The target was a cupin domain-containing protein from Thiomicrospira, possibly a single domain of it. Its binding site combined aromatic-rich strands with loops bearing acidic side chains.

Target sequence: MARIEVRSDMTEQERIEKRVPHWPVWEKGVSVFPWFYEFEENCYIVEGEAIVMGGGMEPITIKAGDFVTFEEGLTCRWEITQPLKKHYQLG

Starting antibody Fv: VH: QVQLVQSGAEVKKPGSSVKVSCKASGGNFSTSYISWVRQAPGQGLEWMGGIIPIYDITNYAQKFQGRVTITADESTSTAYMELSSLRSEDTAVYYCARIVVDDGLKKTVVWGQGTTVTVSS VL: QSVLTQPPSVSEAPRQRVTISCSGSSSNIGSRNVNWYQQLPGKAPKLLIYYNNKRASGVSDRFSGSKSGTSASLAISGLQSEDEADYYCAARDGKDLVTVFGGGTQLTVL

The two are predicted to dock like this:
Amino acid sequence: MARIEVRSDMTEQERIEKRVPHWPVWEKGVSVFPWFYEFEENCYIVEGEAIVMGGGMEPITIKAGDFVTFEEGLTCRWEITQPLKKHYQLG
Amino acid sequence: QVQLVQSGAEVKKPGSSVKVSCKASGGNFSTSYISWVRQAPGQGLEWMGGIIPIYDITNYAQKFQGRVTITADESTSTAYMELSSLRSEDTAVYYCARIVVDDGLKKTVVWGQGTTVTVSS
Amino acid sequence: QSVLTQPPSVSEAPRQRVTISCSGSSSNIGSRNVNWYQQLPGKAPKLLIYYNNKRASGVSDRFSGSKSGTSASLAISGLQSEDEADYYCAARDGKDLVTVFGGGTQLTVL
Repeated sequence: MARIEVRSDMTEQERIEKRVPHWPVWEKGVSVFPWFYEFEENCYIVEGEAIVMGGGMEPITIKAGDFVTFEEGLTCRWEITQPLKKHYQLG
Repeated sequence: QVQLVQSGAEVKKPGSSVKVSCKASGGNFSTSYISWVRQAPGQGLEWMGGIIPIYDITNYAQKFQGRVTITADESTSTAYMELSSLRSEDTAVYYCARIVVDDGLKKTVVWGQGTTVTVSS
Repeated sequence: QSVLTQPPSVSEAPRQRVTISCSGSSSNIGSRNVNWYQQLPGKAPKLLIYYNNKRASGVSDRFSGSKSGTSASLAISGLQSEDEADYYCAARDGKDLVTVFGGGTQLTVL
């Protein structure tokens, strides 16, 4: 079953090495919507907060400073609770 | 129930462009991957590219890079495929296709009905 | 020119079992999941198998898939006349996540 992985301890140096600042940016206001991950997605949360539920897991809160991996094939629901900005990379 | 309805058949001259639409109903359009696949008469399936509408991120088969543009309009739940510099070998049926996950978490693919594009002088 | 290689045709008698092979490389089948599609004459394709061996919604358990190394196989048991169709394997290829198809296999039920 596809899962959601969260790291809250990624350093600035590690983000630079992964080239996170060069990844495209996505922003979304307070909202609720479904998401199907055809591709694995890695993202770094710059601002905001959301609750994500999927993969048979308990709801997961993601927030600024988190690095999140959404596994390929995941069906989930996003509940953005504070306007969110992230860098993301597919694949 | 998810459905994909494509625009009608087109007859085009070499060197021109064609833009095929694919309107989705049902399901979540914006976060779904929409693919475009074509099939020339008597030939196999050929993947052209796809898009994730919410990100406006596309990927294209190398063969079509530079000639194909795939776009999406979230407000109308419609994806588009535009192929430029048409040649006779671009004569084909063009399909859009979309992944759907059912209540049992099983995957399937919904296809549009196909759009015949004929390129002739 | 298809990246994935399939036999052009296979045939087998009703109620028998047939397999259709799909050969690729480490950049596609070797590292990525394989899907299988059925295309009946005059129709759009239909997903049969995804993630190498999972049956799509509404697909009979007569259809099964497998993958080993850089090759994949579709098996159809209890062959029926309505199974006459073209069958395509597909997989993602390379880091760009493009999709490649096999050349297709025409199944005849004799």

All structures and changes in binding were computed, not measured. Binder residues are marked HC (heavy chain) or LC (light chain), and unmarked residues belong to the target. Numbering is sequential along each chain. Each candidate was built on the baseline, the best design up to that point, and compared with it.

## Candidate 1

Swapped into the starting design, HC isoleucine 99 to threonine, LC arginine 32 to histidine and LC arginine 92 to asparagine boosted predicted binding. HC Thr99, in CDR-H3, kept the packing on Phe36 and added a hydrogen bond to Glu38. LC His32, in CDR-L1, hydrogen-bonded to Glu72, where the arginine had made no steady contact. LC Asn92, in CDR-L3, stayed against Phe39 and traded a salt bridge with Glu38 for hydrogen bonds to the Glu38 backbone and Glu72. Compact polar groups apparently suited these acidic loops, although no edit was isolated. This candidate became the baseline.

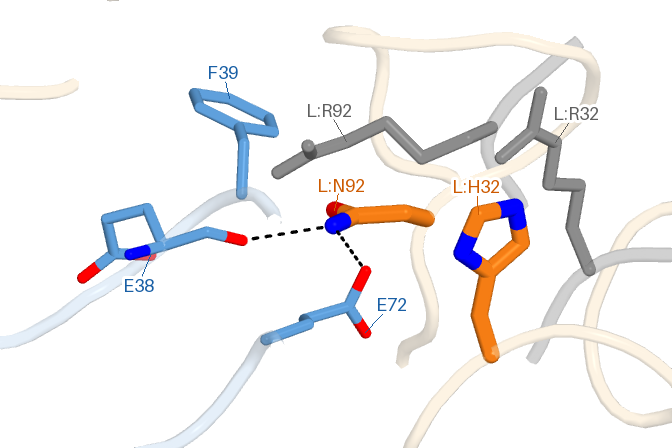
LC arginine 92 to asparagine and LC arginine 32 to histidine beside Glu38, Phe39 and Glu72, with old side chains gray, new ones orange and target residues blue. The close-ups each come from a single predicted structure, whose polar contacts are dashed; only those that persist from model to model count as bonds in the text.

## Candidate 2

HC tyrosine 55 to tryptophan with HC threonine 99 to isoleucine pushed predicted binding sharply downward. The complex could not be modelled reliably. In the baseline, HC Tyr55 of CDR-H2 lay against Trp26, Trp35, Tyr88 and Leu90 and hydrogen-bonded to Glu41 and Lys86. Because isoleucine had been accommodated in the starting design, the bulkier, hydroxyl-free tryptophan was the likelier cause.

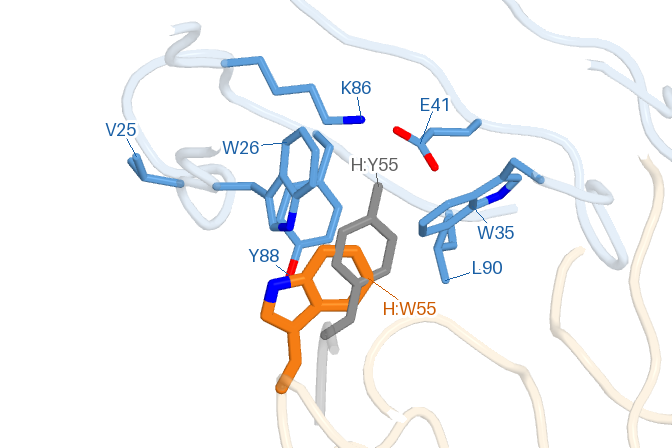
HC tyrosine 55 to tryptophan, overlaid on the baseline pose near Trp26, Glu41, Lys86 and Tyr88.

## Candidate 3

The predicted consequence of HC threonine 99 to tryptophan and LC histidine 32 to tyrosine was greatly weakened binding. No dependable binding mode emerged. The larger rings may have crowded positions that had hydrogen-bonded to Glu38 and Glu72.

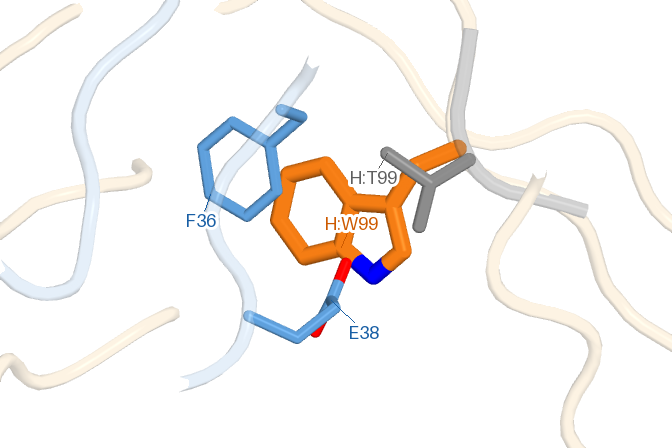
HC threonine 99 to tryptophan, overlaid on the baseline pose beside Phe36 and Glu38.

## Candidate 4

With HC isoleucine 54 to glutamate and HC tyrosine 55 to serine introduced, predicted affinity fell. HC Glu54 exchanged packing on Trp26 and Trp35 for a hydrogen bond to Trp26 and a salt bridge with Lys28. HC Ser55 only grazed Tyr88, forfeiting the tyrosine's packing and hydrogen bonds. The new polar contacts apparently could not compensate.

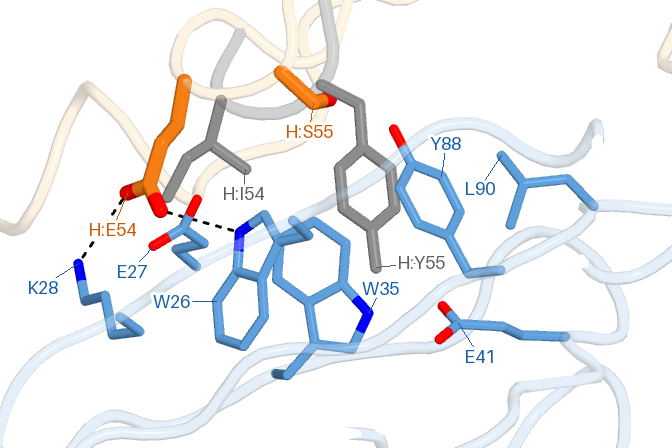
HC tyrosine 55 to serine and HC isoleucine 54 to glutamate near Trp26, Lys28, Trp35 and Tyr88.

## Candidate 5

HC isoleucine 57 to tyrosine and HC asparagine 59 to threonine rendered the binder neither more nor less potent in the prediction. In CDR-H2, HC Tyr57 kept Leu90 but lost Tyr88, and HC Thr59 gave up a marginal contact with Phe39. The pose shifted, bringing LC Tyr51 onto Glu72 and drawing HC Val101 off Pro34 and Thr75. The baseline was retained.

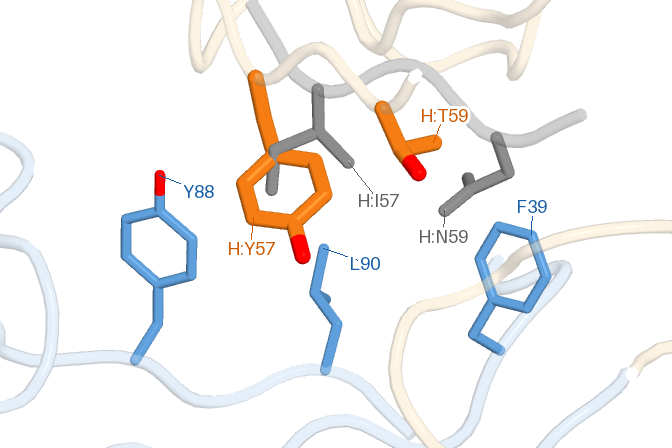
HC isoleucine 57 to tyrosine and HC asparagine 59 to threonine near Phe39, Tyr88 and Leu90.

## Candidate 6

The net result of HC leucine 105 to glycine, HC lysine 107 to phenylalanine and LC leucine 97 to valine was far poorer predicted binding. HC Leu105 had rested on Met53, Cys76 and Arg77, with a backbone hydrogen bond to Thr75; glycine held none of these. HC Phe107 reached Thr75 but lost the lysine's packing on Phe36 and salt bridge with Glu38. LC Val97 still touched Phe39 and Leu90, so the two CDR-H3 edits seemed more likely responsible.

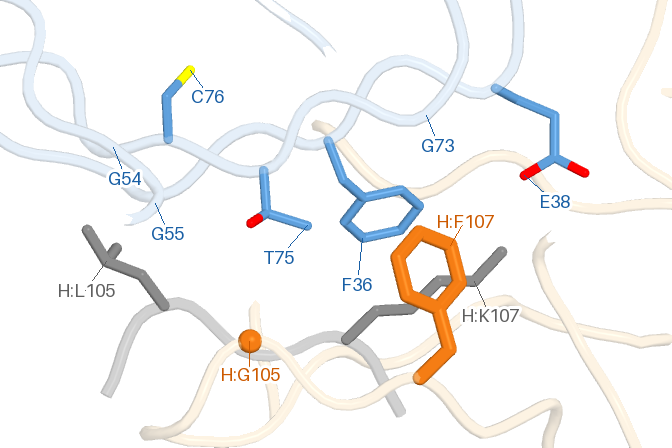
HC leucine 105 to glycine and HC lysine 107 to phenylalanine near Phe36, Glu38, Thr75 and Cys76.

## Candidate 7

Placed in the baseline, HC tyrosine 33 to proline, HC lysine 107 to leucine and LC histidine 32 to arginine impaired predicted binding. HC Pro33, in CDR-H1, exchanged Phe39 for Phe36, and HC Leu107 packed on Phe36 and Thr75 but could not pair with Glu38. LC Arg32 formed a salt bridge with Glu72, yet hydrogen bonds from HC Thr99 to Glu38 and LC Asn33 to Glu72 disappeared. The thinner polar network may explain the decline.

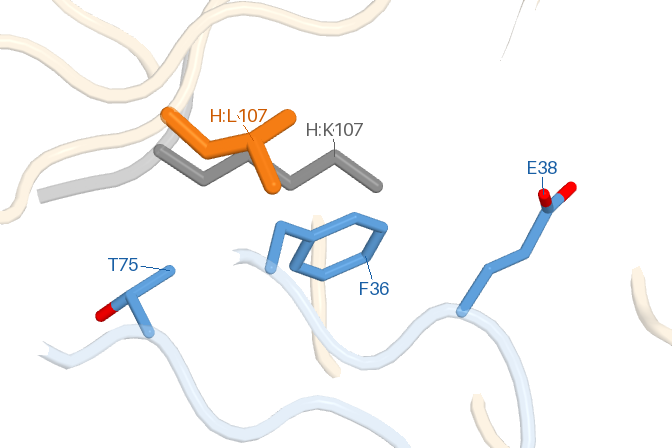
HC lysine 107 to leucine beside Phe36, Glu38 and Thr75.

## Candidate 8

HC valine 101 to leucine with LC asparagine 92 to isoleucine drove predicted binding steeply downward. The binder adopted a different pose. HC Leu101 met Glu72 instead of Pro34, Phe36 and Thr75, while LC Ile92 moved to Trp35. Isoleucine could not supply the asparagine's side-chain hydrogen bonds, which may have helped orient the binder.

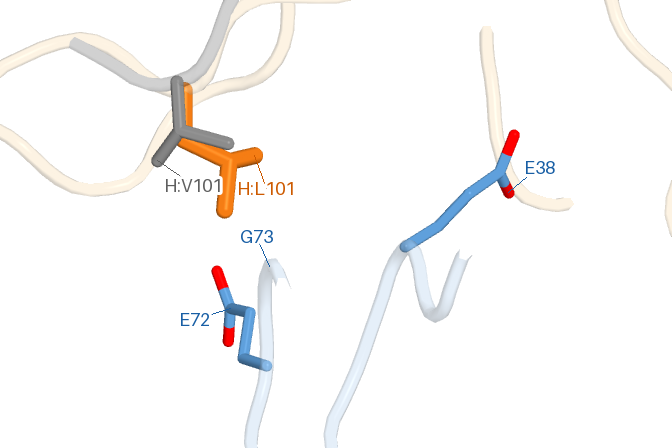
HC valine 101 to leucine near Glu38, Glu72 and Gly73, with the previous binder superposed on the new pose.

## Candidate 9

For HC tyrosine 55 to tryptophan and LC leucine 97 to tyrosine, the computed consequence was much weaker binding. The placement of the binder was uncertain, as with the earlier HC Trp55. Tyrosine may also have been too large for the space LC Leu97 filled against Phe39 and Leu90.

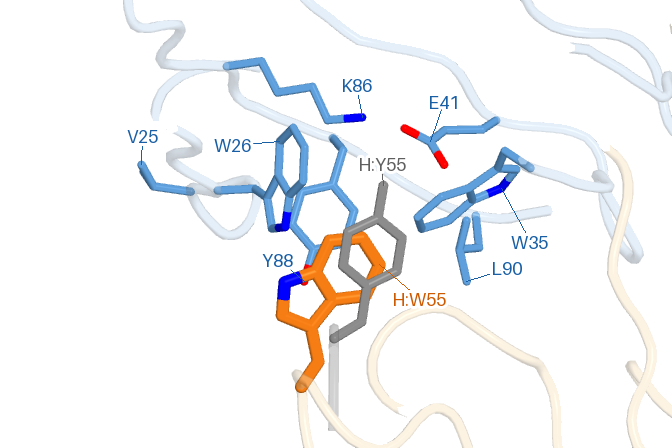
HC tyrosine 55 to tryptophan, superposed on the baseline pose among Trp26, Trp35, Glu41 and Lys86.

## Candidate 10

With HC tyrosine 55 to histidine, LC asparagine 33 to leucine and LC asparagine 92 to leucine introduced, predicted affinity fell markedly. No trustworthy pose was found. Both asparagines had hydrogen-bonded to Glu72, which a leucine side chain cannot do, and histidine was probably too short to reach Glu41 and Lys86.

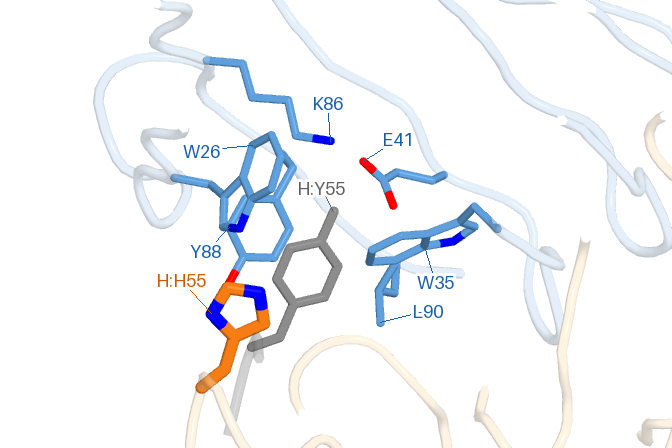
HC tyrosine 55 to histidine, overlaid on the baseline pose near Trp26, Glu41 and Lys86.

## Candidate 11

HC asparagine 28 to alanine and HC aspartate 103 to glutamate left predicted potency about the same. The original residues had only brushed the target, the asparagine at Phe33 and Pro34 and the aspartate at Arg77. Neither replacement held a contact, suggesting that both positions were peripheral. The edits were not kept.

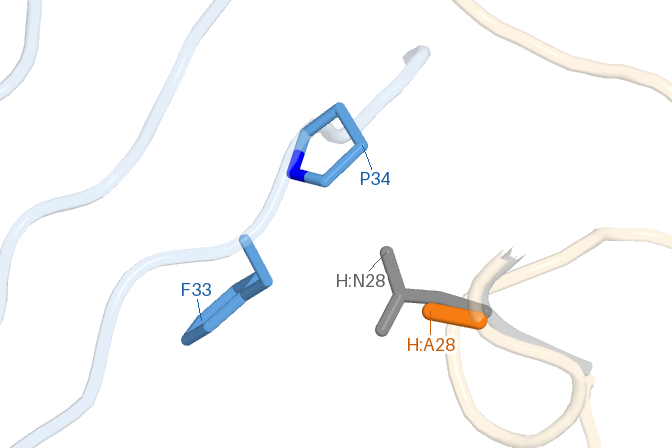
HC asparagine 28 to alanine beside Phe33 and Pro34.

## Candidate 12

Overall, HC tyrosine 55 to phenylalanine, HC valine 101 to isoleucine and LC leucine 97 to isoleucine gave much poorer predicted binding. Both isoleucines preserved their predecessors' contacts. HC Phe55 still lay on Trp26 and Tyr88 but lost its other packing and the hydrogen bonds to Glu41 and Lys86. This implicated the tyrosine hydroxyl, although HC Leu105 also lost its backbone bond to Thr75.

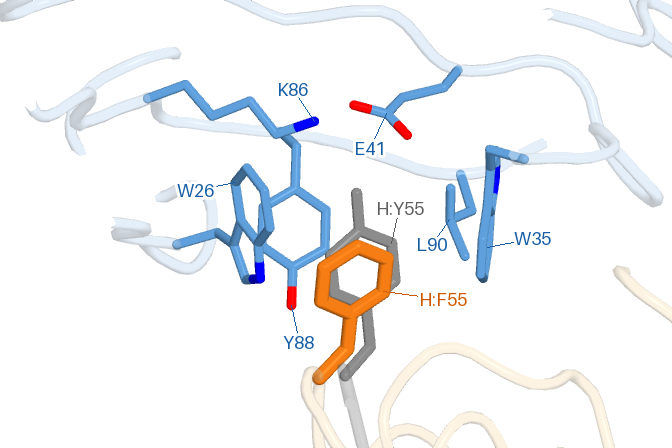
HC tyrosine 55 to phenylalanine near Trp26, Glu41, Lys86 and Tyr88.

## Candidate 13

Swapped into the baseline, LC histidine 32 to asparagine and LC leucine 97 to asparagine severely impaired predicted binding. The binder docked differently. LC Asn32 left Glu72 and only skimmed Trp35, while LC Asn97 hydrogen-bonded to Lys28 and lay on Phe33. A polar amide probably matched the nonpolar patch of Phe39 and Leu90 poorly.

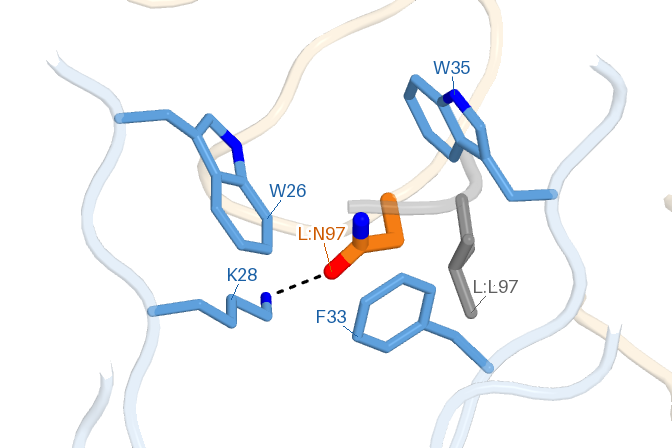
LC leucine 97 to asparagine near Lys28, Phe33 and Trp35, with the previous binder superposed on the new pose.

## Candidate 14

HC tyrosine 33 to glutamine, HC isoleucine 54 to valine and HC aspartate 103 to glycine hardly moved predicted binding. HC Gln33 kept Glu38 but lost Phe39, HC Val54 still covered Trp26 and Trp35, and HC Gly103 shed only a faint contact with Arg77. These smaller residues seemed tolerated, and the baseline stood.

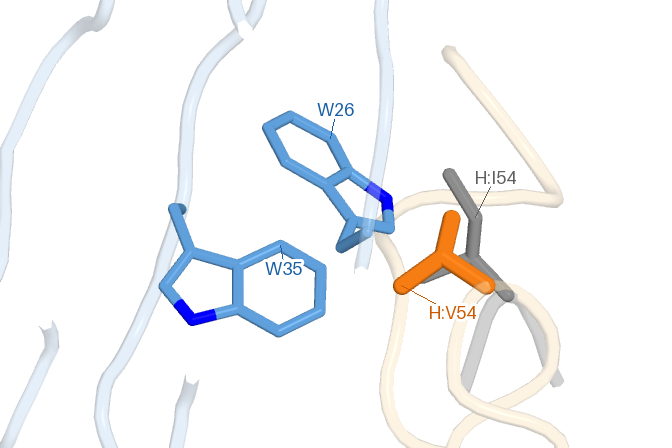
HC isoleucine 54 to valine against Trp26 and Trp35.

## Candidate 15

The predicted consequence of HC threonine 31 to leucine and HC isoleucine 57 to threonine was strengthened binding. HC Leu31, in CDR-H1, met the same Phe33 and Trp35 as the threonine, and its larger nonpolar surface may have suited those rings better. HC Thr57 kept Leu90 but released Tyr88. The contacts alone did not explain the gain. Both edits entered the baseline.

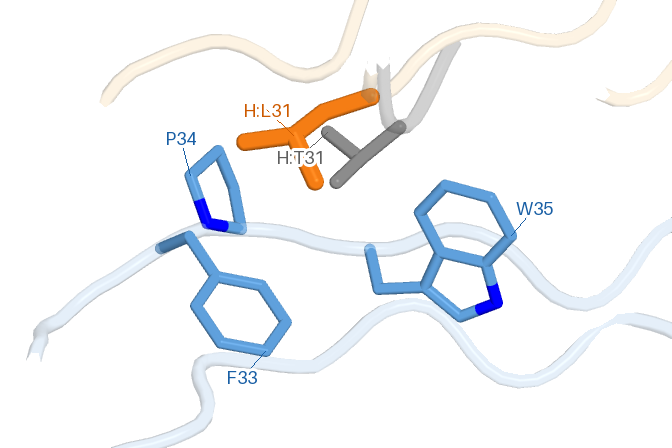
HC threonine 31 to leucine beside Phe33, Pro34 and Trp35.

## Candidate 16

With HC isoleucine 54 to methionine and HC valine 100 to phenylalanine introduced, predicted affinity rose. HC Met54 stayed on Trp26 and Trp35, where a flexible, sulfur-containing chain may have fitted more closely. HC Phe100, like the valine, made no steady contact, so any contribution was probably indirect. Elsewhere, HC Leu31 gained Pro34, HC Val101 gained Trp35 and HC Leu105 hydrogen-bonded to Thr75 through its backbone, while HC Thr99 lost its bond to Glu38. Both edits were carried forward.

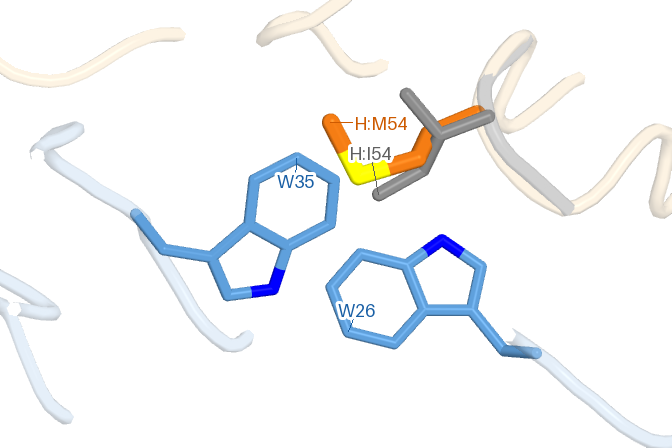
HC isoleucine 54 to methionine against Trp26 and Trp35.

## Candidate 17

HC tyrosine 33 to asparagine and LC aspartate 96 to threonine made the binder no more or less potent, as modelled. HC Asn33 replaced packing on Glu38 and Phe39 with a hydrogen bond to Glu38, apparently an even trade. Neither residue at LC position 96 engaged the target steadily. The baseline was unchanged.

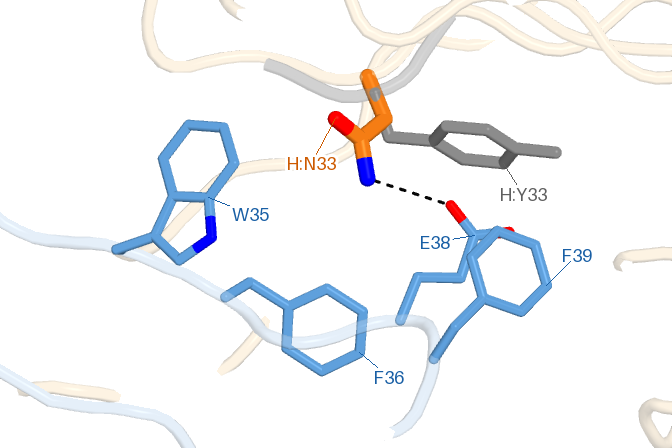
HC tyrosine 33 to asparagine near Glu38 and Phe39.

## Candidate 18

Taken together, HC tyrosine 33 to phenylalanine, HC methionine 54 to isoleucine and HC lysine 107 to proline gave poorer predicted binding. All three kept their packing partners, and HC Pro107 added Thr75, while HC Leu31 lost Pro34. The contacts explained little. Removal of the methionine, a constrained CDR-H3 backbone or the loss of positive charge near Glu38 could each have contributed.

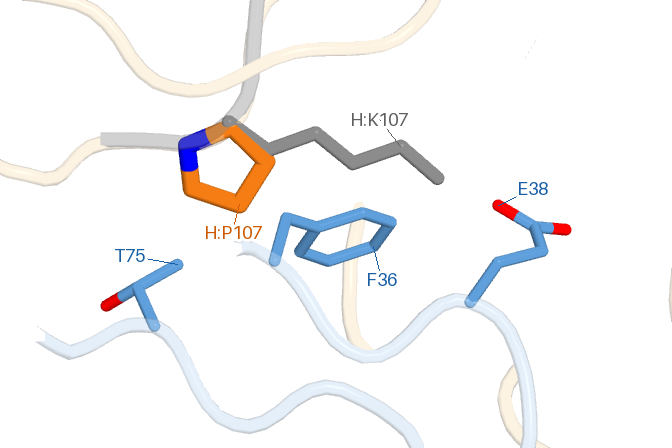
HC lysine 107 to proline beside Phe36, Glu38 and Thr75.

## Best design

Candidate 16 was the best overall, with a confidently modelled interface and far stronger predicted binding than the start. It carried HC Leu31, HC Met54, HC Thr57, HC Thr99, HC Phe100, LC His32 and LC Asn92.

Final sequence: VH: QVQLVQSGAEVKKPGSSVKVSCKASGGNFSLSYISWVRQAPGQGLEWMGGIIPMYDTTNYAQKFQGRVTITADESTSTAYMELSSLRSEDTAVYYCARTFVDDGLKKTVVWGQGTTVTVSS VL: QSVLTQPPSVSEAPRQRVTISCSGSSSNIGSHNVNWYQQLPGKAPKLLIYYNNKRASGVSDRFSGSKSGTSASLAISGLQSEDEADYYCAANDGKDLVTVFGGGTQLTVL

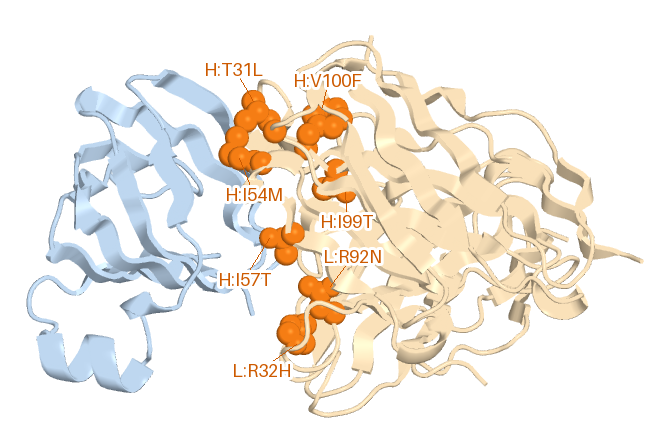
The final complex, with the target pale blue, the binder pale orange and side chains that differ from the start as orange spheres.

## What the predictions favored

Because edits always came in groups, these preferences were inferred. The clearest was for HC Tyr55, with its ring on Trp26 and Tyr88 and its hydroxyl at Glu41 and Lys86. Every candidate that replaced it fared worse.

The nonpolar surface favored medium-sized hydrophobic side chains: HC Leu31 on Phe33 and Trp35, HC Met54 on Trp26 and Trp35, HC Val101 on Pro34 through Phe36, HC Leu105 on Cys76, and LC Leu97 on Phe39 and Leu90. The acidic loops favored compact hydrogen-bonding residues, namely LC His32, LC Asn33 and LC Asn92, centered on Glu72. Beside Phe36, the predictions supported a small HC Thr99 and retention of HC Lys107. HC positions 28, 33, 57, 59 and 103 and LC position 96 tolerated some variation.

The predictions argued against tryptophan at HC positions 55 and 99, nonpolar replacements for HC Lys107 or the asparagines facing Glu72, and trading hydrophobic packing for polar contacts at HC position 54 or LC position 97.